# Antibody Fv variants against a Bacillus Lrp/AsnC family leucine-responsive transcriptional regulator

Target: MKTDQMDLKILEVLTRDPRISMRELAKKVNLSAPSVAERVRNMESHGIIEGYTTKINYKKLGFTIEAIINITVKNGNYERFKTHIKNYAMVDFCYRISGQSCYMAKIVVRSLEEIEEFIDSISELAHTVTYVVFSEVNTIPKFLETLSE

Starting Fv, numbered sequentially along each chain: VH: EVQLQESGPSLVKPSQTLSLTCSVTGDSSKSLRWSWIRKFPGNKLEYMGYIRRSGEIEYHPSLKSRISITRDTSKNQHYLQLSSVTTEDTATYYCANYPSSYWGEGTLVTVSA VL: DIVLTQSPATLSVTPGDSVSLSCRASQSVDVKLHWYQQKSHESPRLLIKYATVLLSGIPSRFSGSGSGTDFTLSINSVETEDFGMYFCQQSFSFPYTFGGGTKLEIK

This is the structural model for those sequences.
Amino acid sequence: MKTDQMDLKILEVLTRDPRISMRELAKKVNLSAPSVAERVRNMESHGIIEGYTTKINYKKLGFTIEAIINITVKNGNYERFKTHIKNYAMVDFCYRISGQSCYMAKIVVRSLEEIEEFIDSISELAHTVTYVVFSEVNTIPKFLETLSE
Amino acid sequence: EVQLQESGPSLVKPSQTLSLTCSVTGDSSKSLRWSWIRKFPGNKLEYMGYIRRSGEIEYHPSLKSRISITRDTSKNQHYLQLSSVTTEDTATYYCANYPSSYWGEGTLVTVSA
Amino acid sequence: DIVLTQSPATLSVTPGDSVSLSCRASQSVDVKLHWYQQKSHESPRLLIKYATVLLSGIPSRFSGSGSGTDFTLSINSVETEDFGMYFCQQSFSFPYTFGGGTKLEIK
């Protein structure tokens, strides 16, 4: 599927107001509501729009500590490690990264002890280096701007 | 590479205070907390409480009014006191560490008149 | 308190048999479920931590599976030294609790 400039405009509005009605979205992009709905449906069915989610402030729910864990798997235990990570509730993300045997995970926890519990839970499977997060640089991606003609 | 050993009296009379010592040897630099666990006749295990390296303590709610866990870091020892004991406190008492989960040999304490 | 229910209470087998021991939690404990072995006159020995992670020095015939509320310890081809008591323990929420145990005995 190739997106046109109208599709990009629709995407821009949706990134700012994902709960917008099709009627209001149509007004903002100067199309009929049926036409906008069809474009949105097409972008969803072709995977341009992967879905919608809620961003939650976990710090306000008591998860005040974040850590980045650099993981080097021992003894070929990749499948055991992946299964464990999938089932561990405090894991925000886990990426396979460049370099052999390397993953990077983020955990969101309520105490430093919970970081050590996580490390212990994988200590037979992996070596780790832990980076406690002090702060986040909040960025707003501008990828859609690079696609304008 | 941590060894734990419980010591104390094997017989305690009802209404008295049970006092036990956990002596820790070997490399305990990675231990984050130390626990007291007891095993009753009939193989029931109860996690009585712990003390963290920071000094923070948690007690099982059913024991909170009569349990005390303390330590002497210069002797590398942890202590359990359980006041007002009854025959229902007869058990084998263990100390254990976290995260390595080494357990002591256990000591049988009988509460009997 | 989180109740851990182990079944069966007793499991009688012949060496060489394969067995599975069950531990069911009254609410989710995530993966914070651990398996201990205790032989007569010995201290408990940790076999498996965090549901699936086998400790160094424990024979590979032992394995663990499960998450949430249902957990299994499996022994593939039981050996004579495996007879004894097996306990599950949760570390998800204090007070931490143990199951009632499964006795593995020779038929």

All structures and binding outcomes here were computed, and none was measured.

## The central contacts around target H84 and E113–S121

The first mutant combined heavy-chain P99Q with light-chain Y50A, and its predicted affinity was severely compromised relative to the starting design. Originally, P99 in CDR-H3 lay against target D120, and Y50 in CDR-L2 covered target H84, D120 and S121. The mutant could not be placed reliably on the target. Losing a broad aromatic surface may have been responsible, as may replacing a rigid proline with flexible glutamine. Neither swap was kept.

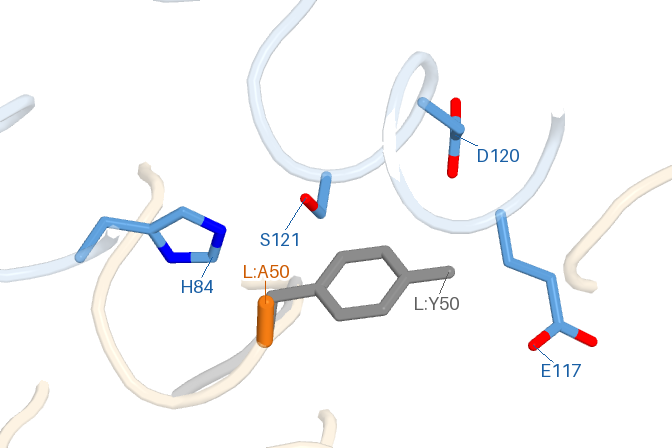
Light-chain Y50A laid onto the starting pose near target H84, E117, D120 and S121, with the old side chain in gray, the new one in orange and target residues in blue. Dashes in these pictures mark polar contacts in a single prediction; the text counts only contacts that most of the models share.

With heavy-chain P99V and light-chain Y50F, the Fv was predicted to rank above the starting design as a binder. V99 only grazed target D120, while F50 retained target H84 and S121 and also reached Y88 and E117. Phenylalanine keeps the ring without the hydroxyl, which may suit a partly aromatic patch, although the two swaps could not be credited separately. The gain came despite the loss of a salt bridge from heavy-chain R33 to target E117. This mutant became the best design so far.

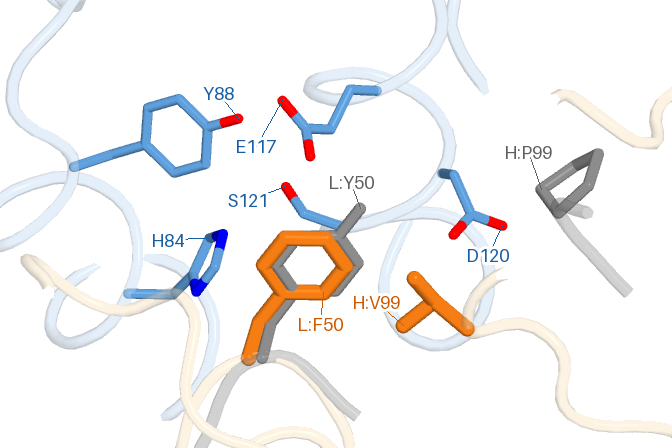
Light-chain Y50F and heavy-chain P99V with target H84, Y88, E117, D120 and S121.

Adding heavy-chain L32F and R52Y probably improved binding further, according to the prediction. In CDR-H1, L32 had contacted only target E116, whereas F32 extended across E116, E117 and D120. In CDR-H2, R52 had formed a salt bridge with target E113. Y52 instead lay against E113 and E116, hydrogen-bonding to the backbone of the former and to the latter. Heavy-chain R33 regained its bridge to target E117, and heavy-chain Y50 gained packing and a hydrogen bond with target E113. Rings can cover the aliphatic stems of acidic side chains, which may have outweighed the lost charge pair. Both swaps were carried forward.

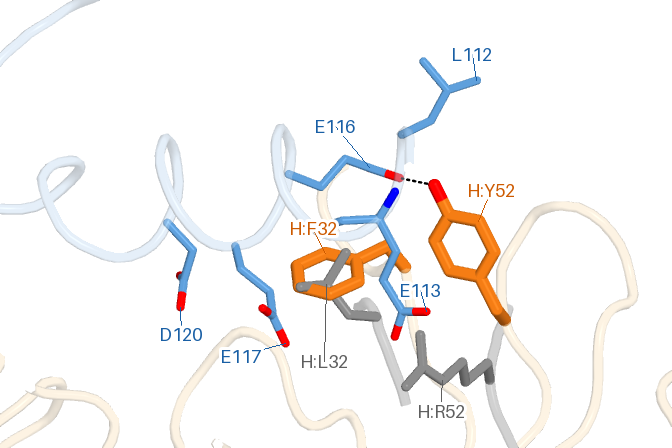
Heavy-chain L32F and R52Y with target L112, E113, E116, E117 and D120.

## The CDR-H2, CDR-H3 and CDR-L2 contacts

Heavy-chain R53Q paired with light-chain T52M was predicted to be unfavorable relative to the best design so far. R53 in CDR-H2 had formed a salt bridge with target E116, which neutral Q53 hardly reached. In CDR-L2, M52 lay against target R80, T83 and H84, where threonine had only brushed H84. The heavy-chain R33 bridge to target E117 and the heavy-chain Y50 contacts with target E113 also disappeared. The added methionine surface apparently did not compensate for these losses, and the pair was dropped.

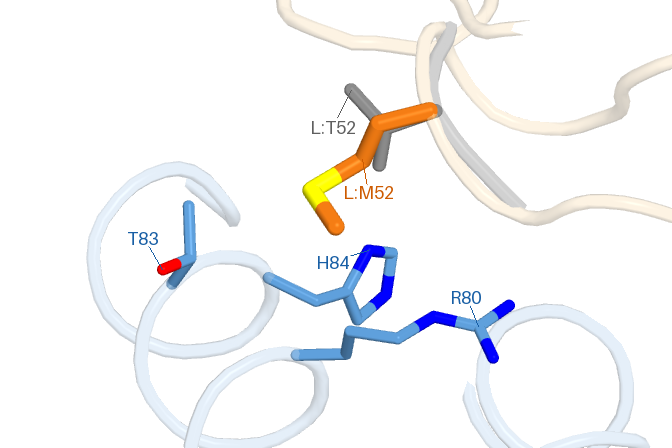
Light-chain T52M with target R80, T83 and H84.

For heavy-chain V99Y with light-chain F50Q, predicted affinity fell sharply. V99 had made only marginal contact with target D120, while F50 had occupied the patch around target H84, Y88 and S121. No dependable bound structure emerged. As in the first mutant, a large loss accompanied removal of the light-chain ring, but both mutants also changed heavy-chain position 99, where tyrosine might have been too bulky. V99 and F50 stayed.

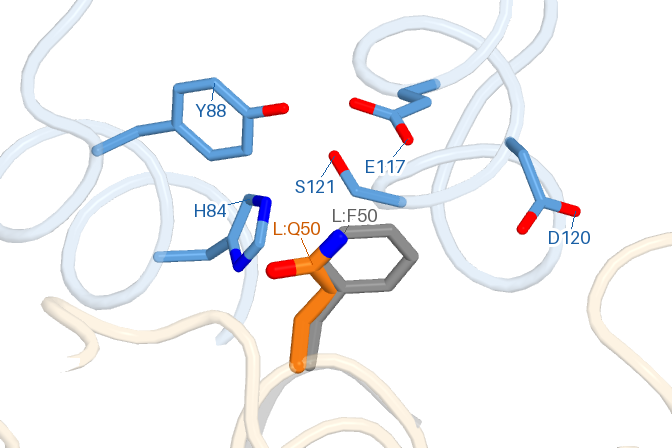
Light-chain F50Q laid onto the earlier design's pose near target H84, Y88, E117, D120 and S121.

With heavy-chain Y52A and light-chain S56P, the Fv was expected to rank below the best design so far. A52 still touched target E113 but lost the tyrosine's hydrogen bonds and its contact with target E116. In CDR-L2, S56 had hydrogen-bonded to target E124 through both backbone and side chain. Proline, lacking both an amide hydrogen and a hydroxyl, merely rested against it. Heavy-chain R33 again lost target E117, and heavy-chain Y50 lost target E113. Either swap could have contributed, and both were discarded.

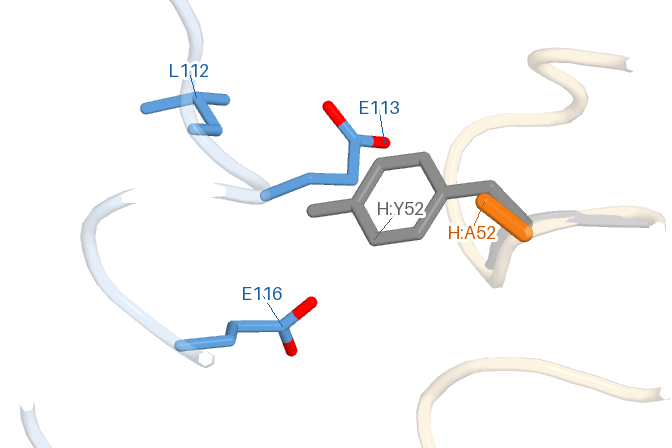
Heavy-chain Y52A with target L112, E113 and E116.

## CDR-L1 and target N87–A89

Light-chain D30N, made alone, probably strengthened binding, as modelled. D30 had contacted target A89 and hydrogen-bonded to its backbone. N30 preserved these interactions and added a hydrogen bond to the backbone of target N87. Asparagine is close to aspartate in shape, but its amide can donate to a backbone carbonyl. Removing a negative charge near an acidic surface may also have helped. The swap was incorporated into the best design so far.

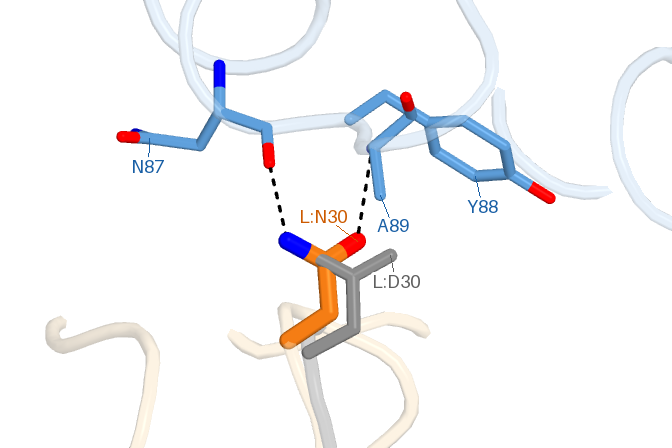
Light-chain D30N with target N87, Y88 and A89.

The neighboring swap, light-chain V31T, had an unfavorable computed effect. V31 had lain against target N87 and Y88, whereas T31 contacted only N87. Threonine replaces a methyl group with a hydroxyl, so the result suggested a preference for nonpolar surface beside the target's tyrosine. Added contacts from light-chain V53 to target H84 and from light-chain S56 to target E124 did not offset the change. Valine was retained.

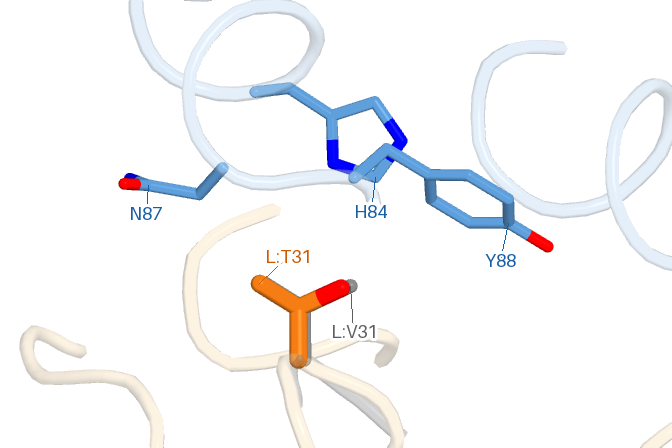
Light-chain V31T with target H84, N87 and Y88.

When light-chain N30M was combined with light-chain K49N, predicted affinity was heavily compromised. N30 had hydrogen-bonded to the target backbone at N87 and A89. The framework residue K49 had formed salt bridges with target D120 and E124, along with hydrogen bonds to S123 and the D120 backbone. The mutant's position on the target was too uncertain to assign new contacts. Methionine lacks the amide, and asparagine lacks lysine's reach and charge, so two polar anchors were plausibly removed at once. Neither swap was adopted.

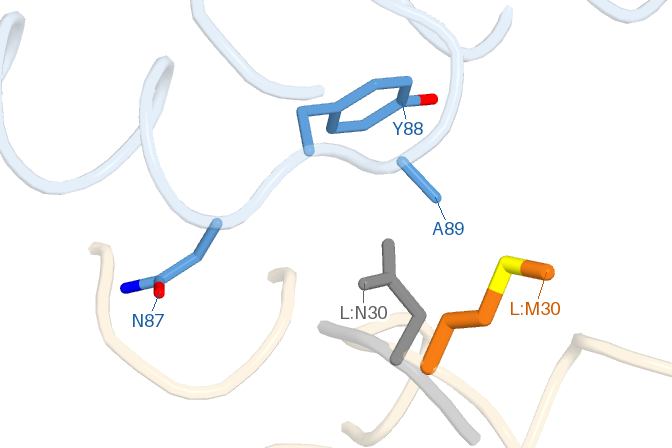
Light-chain N30M with target N87, Y88 and A89.

## The acidic stretch from target E113 to E124

With heavy-chain Y52F and light-chain S91T, the Fv likely ranked below the best design so far in predicted binding. F52 still covered target E113 and E116 but could not form the hydroxyl's hydrogen bonds. T91 in CDR-L3 gained a hydrogen bond to target E117, which serine had scarcely touched. Meanwhile, heavy-chain R33 lost its bridge to that glutamate, and light-chain S56 gained a hydrogen bond to target E124. Together with the Y52A mutant, this pointed to a role for the tyrosine hydroxyl, though neither mutant isolated it. Both swaps were set aside.

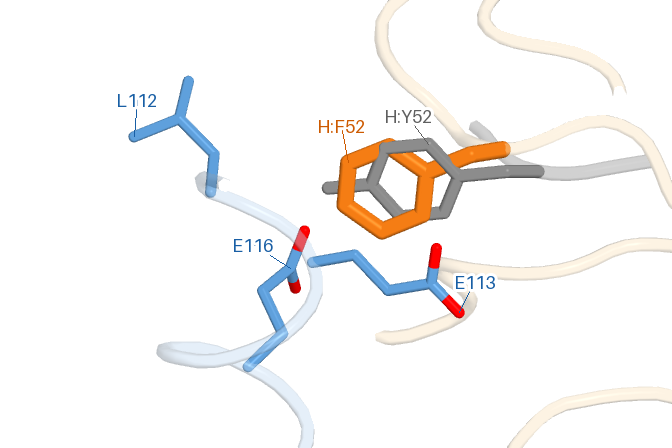
Heavy-chain Y52F with target L112, E113 and E116.

Light-chain S56Y probably made no appreciable difference to predicted binding. Y56 kept the backbone hydrogen bond that serine had made to target E124, and light-chain V53 picked up contact with target H84. The backbone therefore seemed more important here than the side chain, consistent with the earlier loss in the proline-containing mutant. Serine remained.

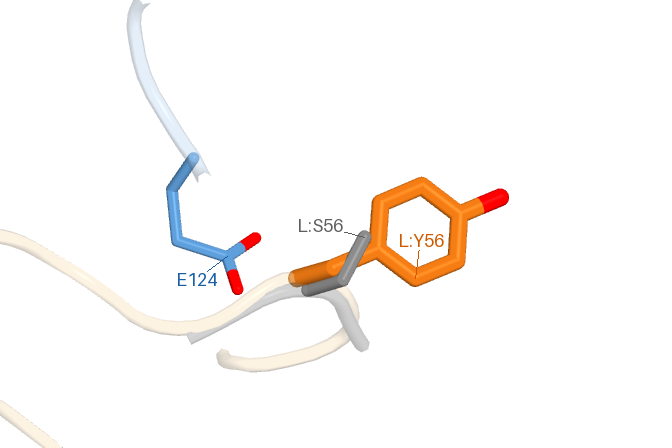
Light-chain S56Y with target E124.

Light-chain V53H was computed to be strongly unfavorable. V53 in CDR-L2 had nestled against target E124 and L125, and the mutant yielded no trustworthy complex. A larger, polar ring may have fitted poorly where a compact hydrophobic group met the target's leucine, but there were no new contacts with which to check this. Valine was kept.

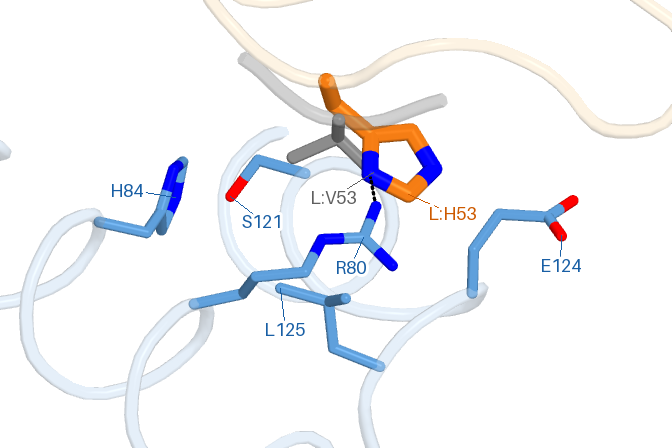
Light-chain V53H with target R80, H84, S121, E124 and L125.

## CDR-H1, CDR-H2 and the light-chain rim

For heavy-chain R33Y with light-chain T52N, predicted affinity was greatly reduced. R33 in CDR-H1 had formed salt bridges with target E113 and E117, whereas Y33 only skimmed E113. N52 made glancing contact with target R80, T83 and H84, little more than threonine had offered. Heavy-chain Y50 lost target E113, and light-chain K49 lost its bridge to target E124. Removing the charge beside these glutamates was a plausible cause, though T52N could not be excluded. The pair was not retained.

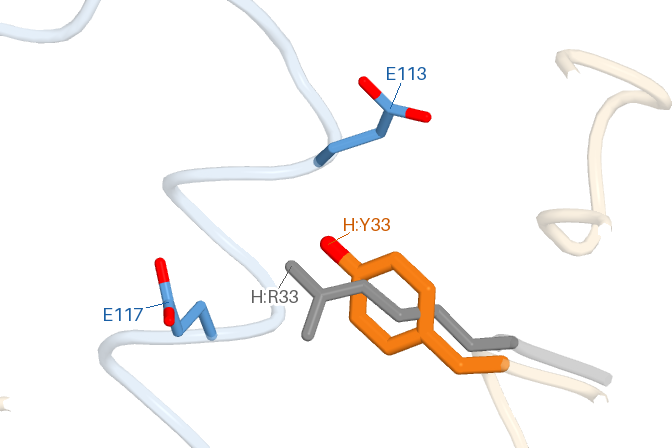
Heavy-chain R33Y with target E113 and E117.

With heavy-chain F32V alone, the Fv was predicted to rank lower as a binder than the best design so far. F32 had spanned target E116, E117 and D120, but V32 hardly reached E116. The heavy-chain R33 bridge to target E117 and the heavy-chain Y50 contacts with target E113 were lost as well. These interactions had appeared when F32 and Y52 were introduced, suggesting that the large ring also helped seat its neighbors. Phenylalanine stayed.

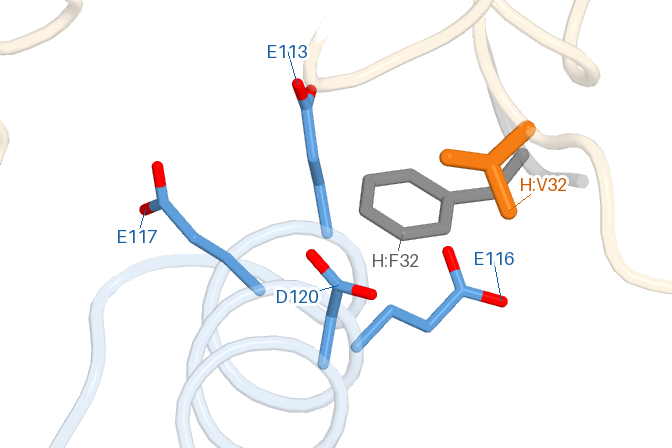
Heavy-chain F32V with target E113, E116, E117 and D120.

Light-chain N30L probably impaired binding, by the same prediction. Leucine lost the hydrogen bonds to the target backbone at N87 and A89 and kept only slight contact with A89. Heavy-chain R33 lost target E117, while light-chain V53 and S56 gained contacts with target H84 and E124, respectively. Since leucine is roughly similar in size to asparagine, the position appeared to depend on hydrogen bonding more than bulk. N30 was kept.

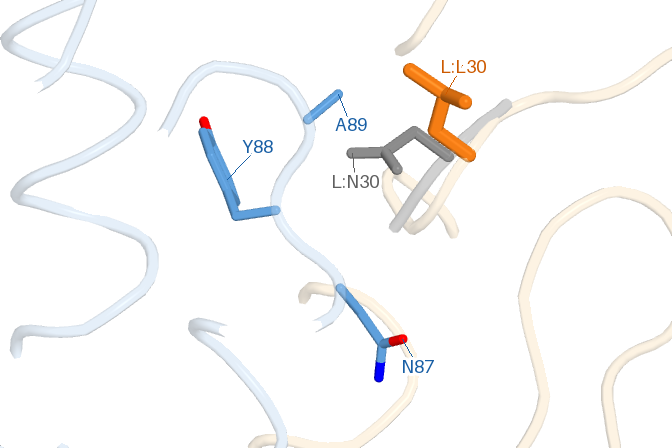
Light-chain N30L with target N87, Y88 and A89.

Heavy-chain R53Y together with light-chain T52N was predicted to be highly unfavorable. R53 had paired with target E116, and T52 had lightly touched target H84. No reliable binding geometry was obtained. Both mutants lacking R53 fared worse, as did both containing T52N, so the loss could not be assigned to one swap. Neither was carried forward.

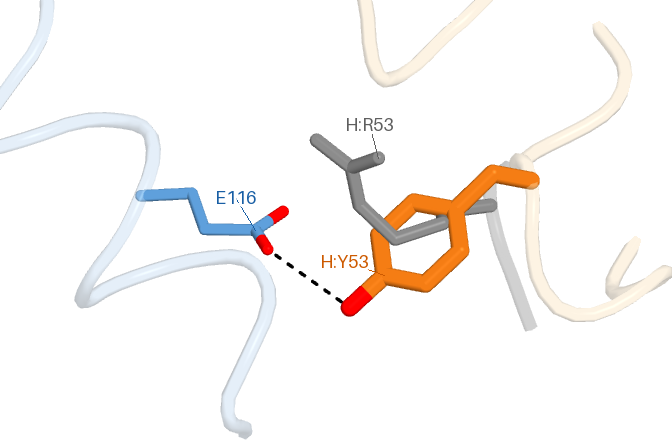
Heavy-chain R53Y with target E116.

## The complete interface

The overall best design carried heavy-chain L32F, R52Y and P99V with light-chain D30N and Y50F. Its interface was modelled with confidence, and it was predicted to bind far better than the starting Fv.

Final Fv: VH: EVQLQESGPSLVKPSQTLSLTCSVTGDSSKSFRWSWIRKFPGNKLEYMGYIYRSGEIEYHPSLKSRISITRDTSKNQHYLQLSSVTTEDTATYYCANYVSSYWGEGTLVTVSA VL: DIVLTQSPATLSVTPGDSVSLSCRASQSVNVKLHWYQQKSHESPRLLIKFATVLLSGIPSRFSGSGSGTDFTLSINSVETEDFGMYFCQQSFSFPYTFGGGTKLEIK

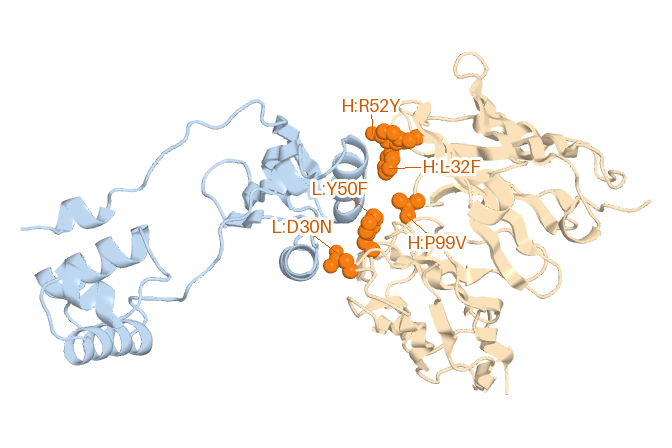
The whole final complex, with the target in pale blue, the Fv in pale orange and side chains that differ from the start as orange spheres.

Along the target's acidic helix, the predictions favored positive charges interspersed with aromatic rings. Heavy-chain R33 paired with target E113 and E117, and heavy-chain R53 with target E116. Light-chain K32 paired with target E117, and light-chain K49 with target D120 and E124. Heavy-chain F32 supplied broad coverage, while heavy-chain Y50, Y52 and Y98 combined packing with hydrogen bonds. Heavy-chain Y50 and Y98 and light-chain K32 were never varied, so their roles rested on modelled contacts alone.

Around target H84, Y88 and L125, the predictions favored nonpolar light-chain side chains: a ring at position 50 and compact valines at 31 and 53. The target backbone at N87 and A89 was best served by an amide at light-chain position 30. Light-chain position 56 tolerated serine or tyrosine, both of which kept the backbone bond to target E124.

Single swaps argued against shrinking heavy-chain F32, placing leucine at light-chain 30, or introducing threonine at light-chain 31 or histidine at light-chain 53. Paired swaps argued less directly against removing the charges of heavy-chain R33, heavy-chain R53 or light-chain K49, the hydroxyl of heavy-chain Y52, or the ring of light-chain F50.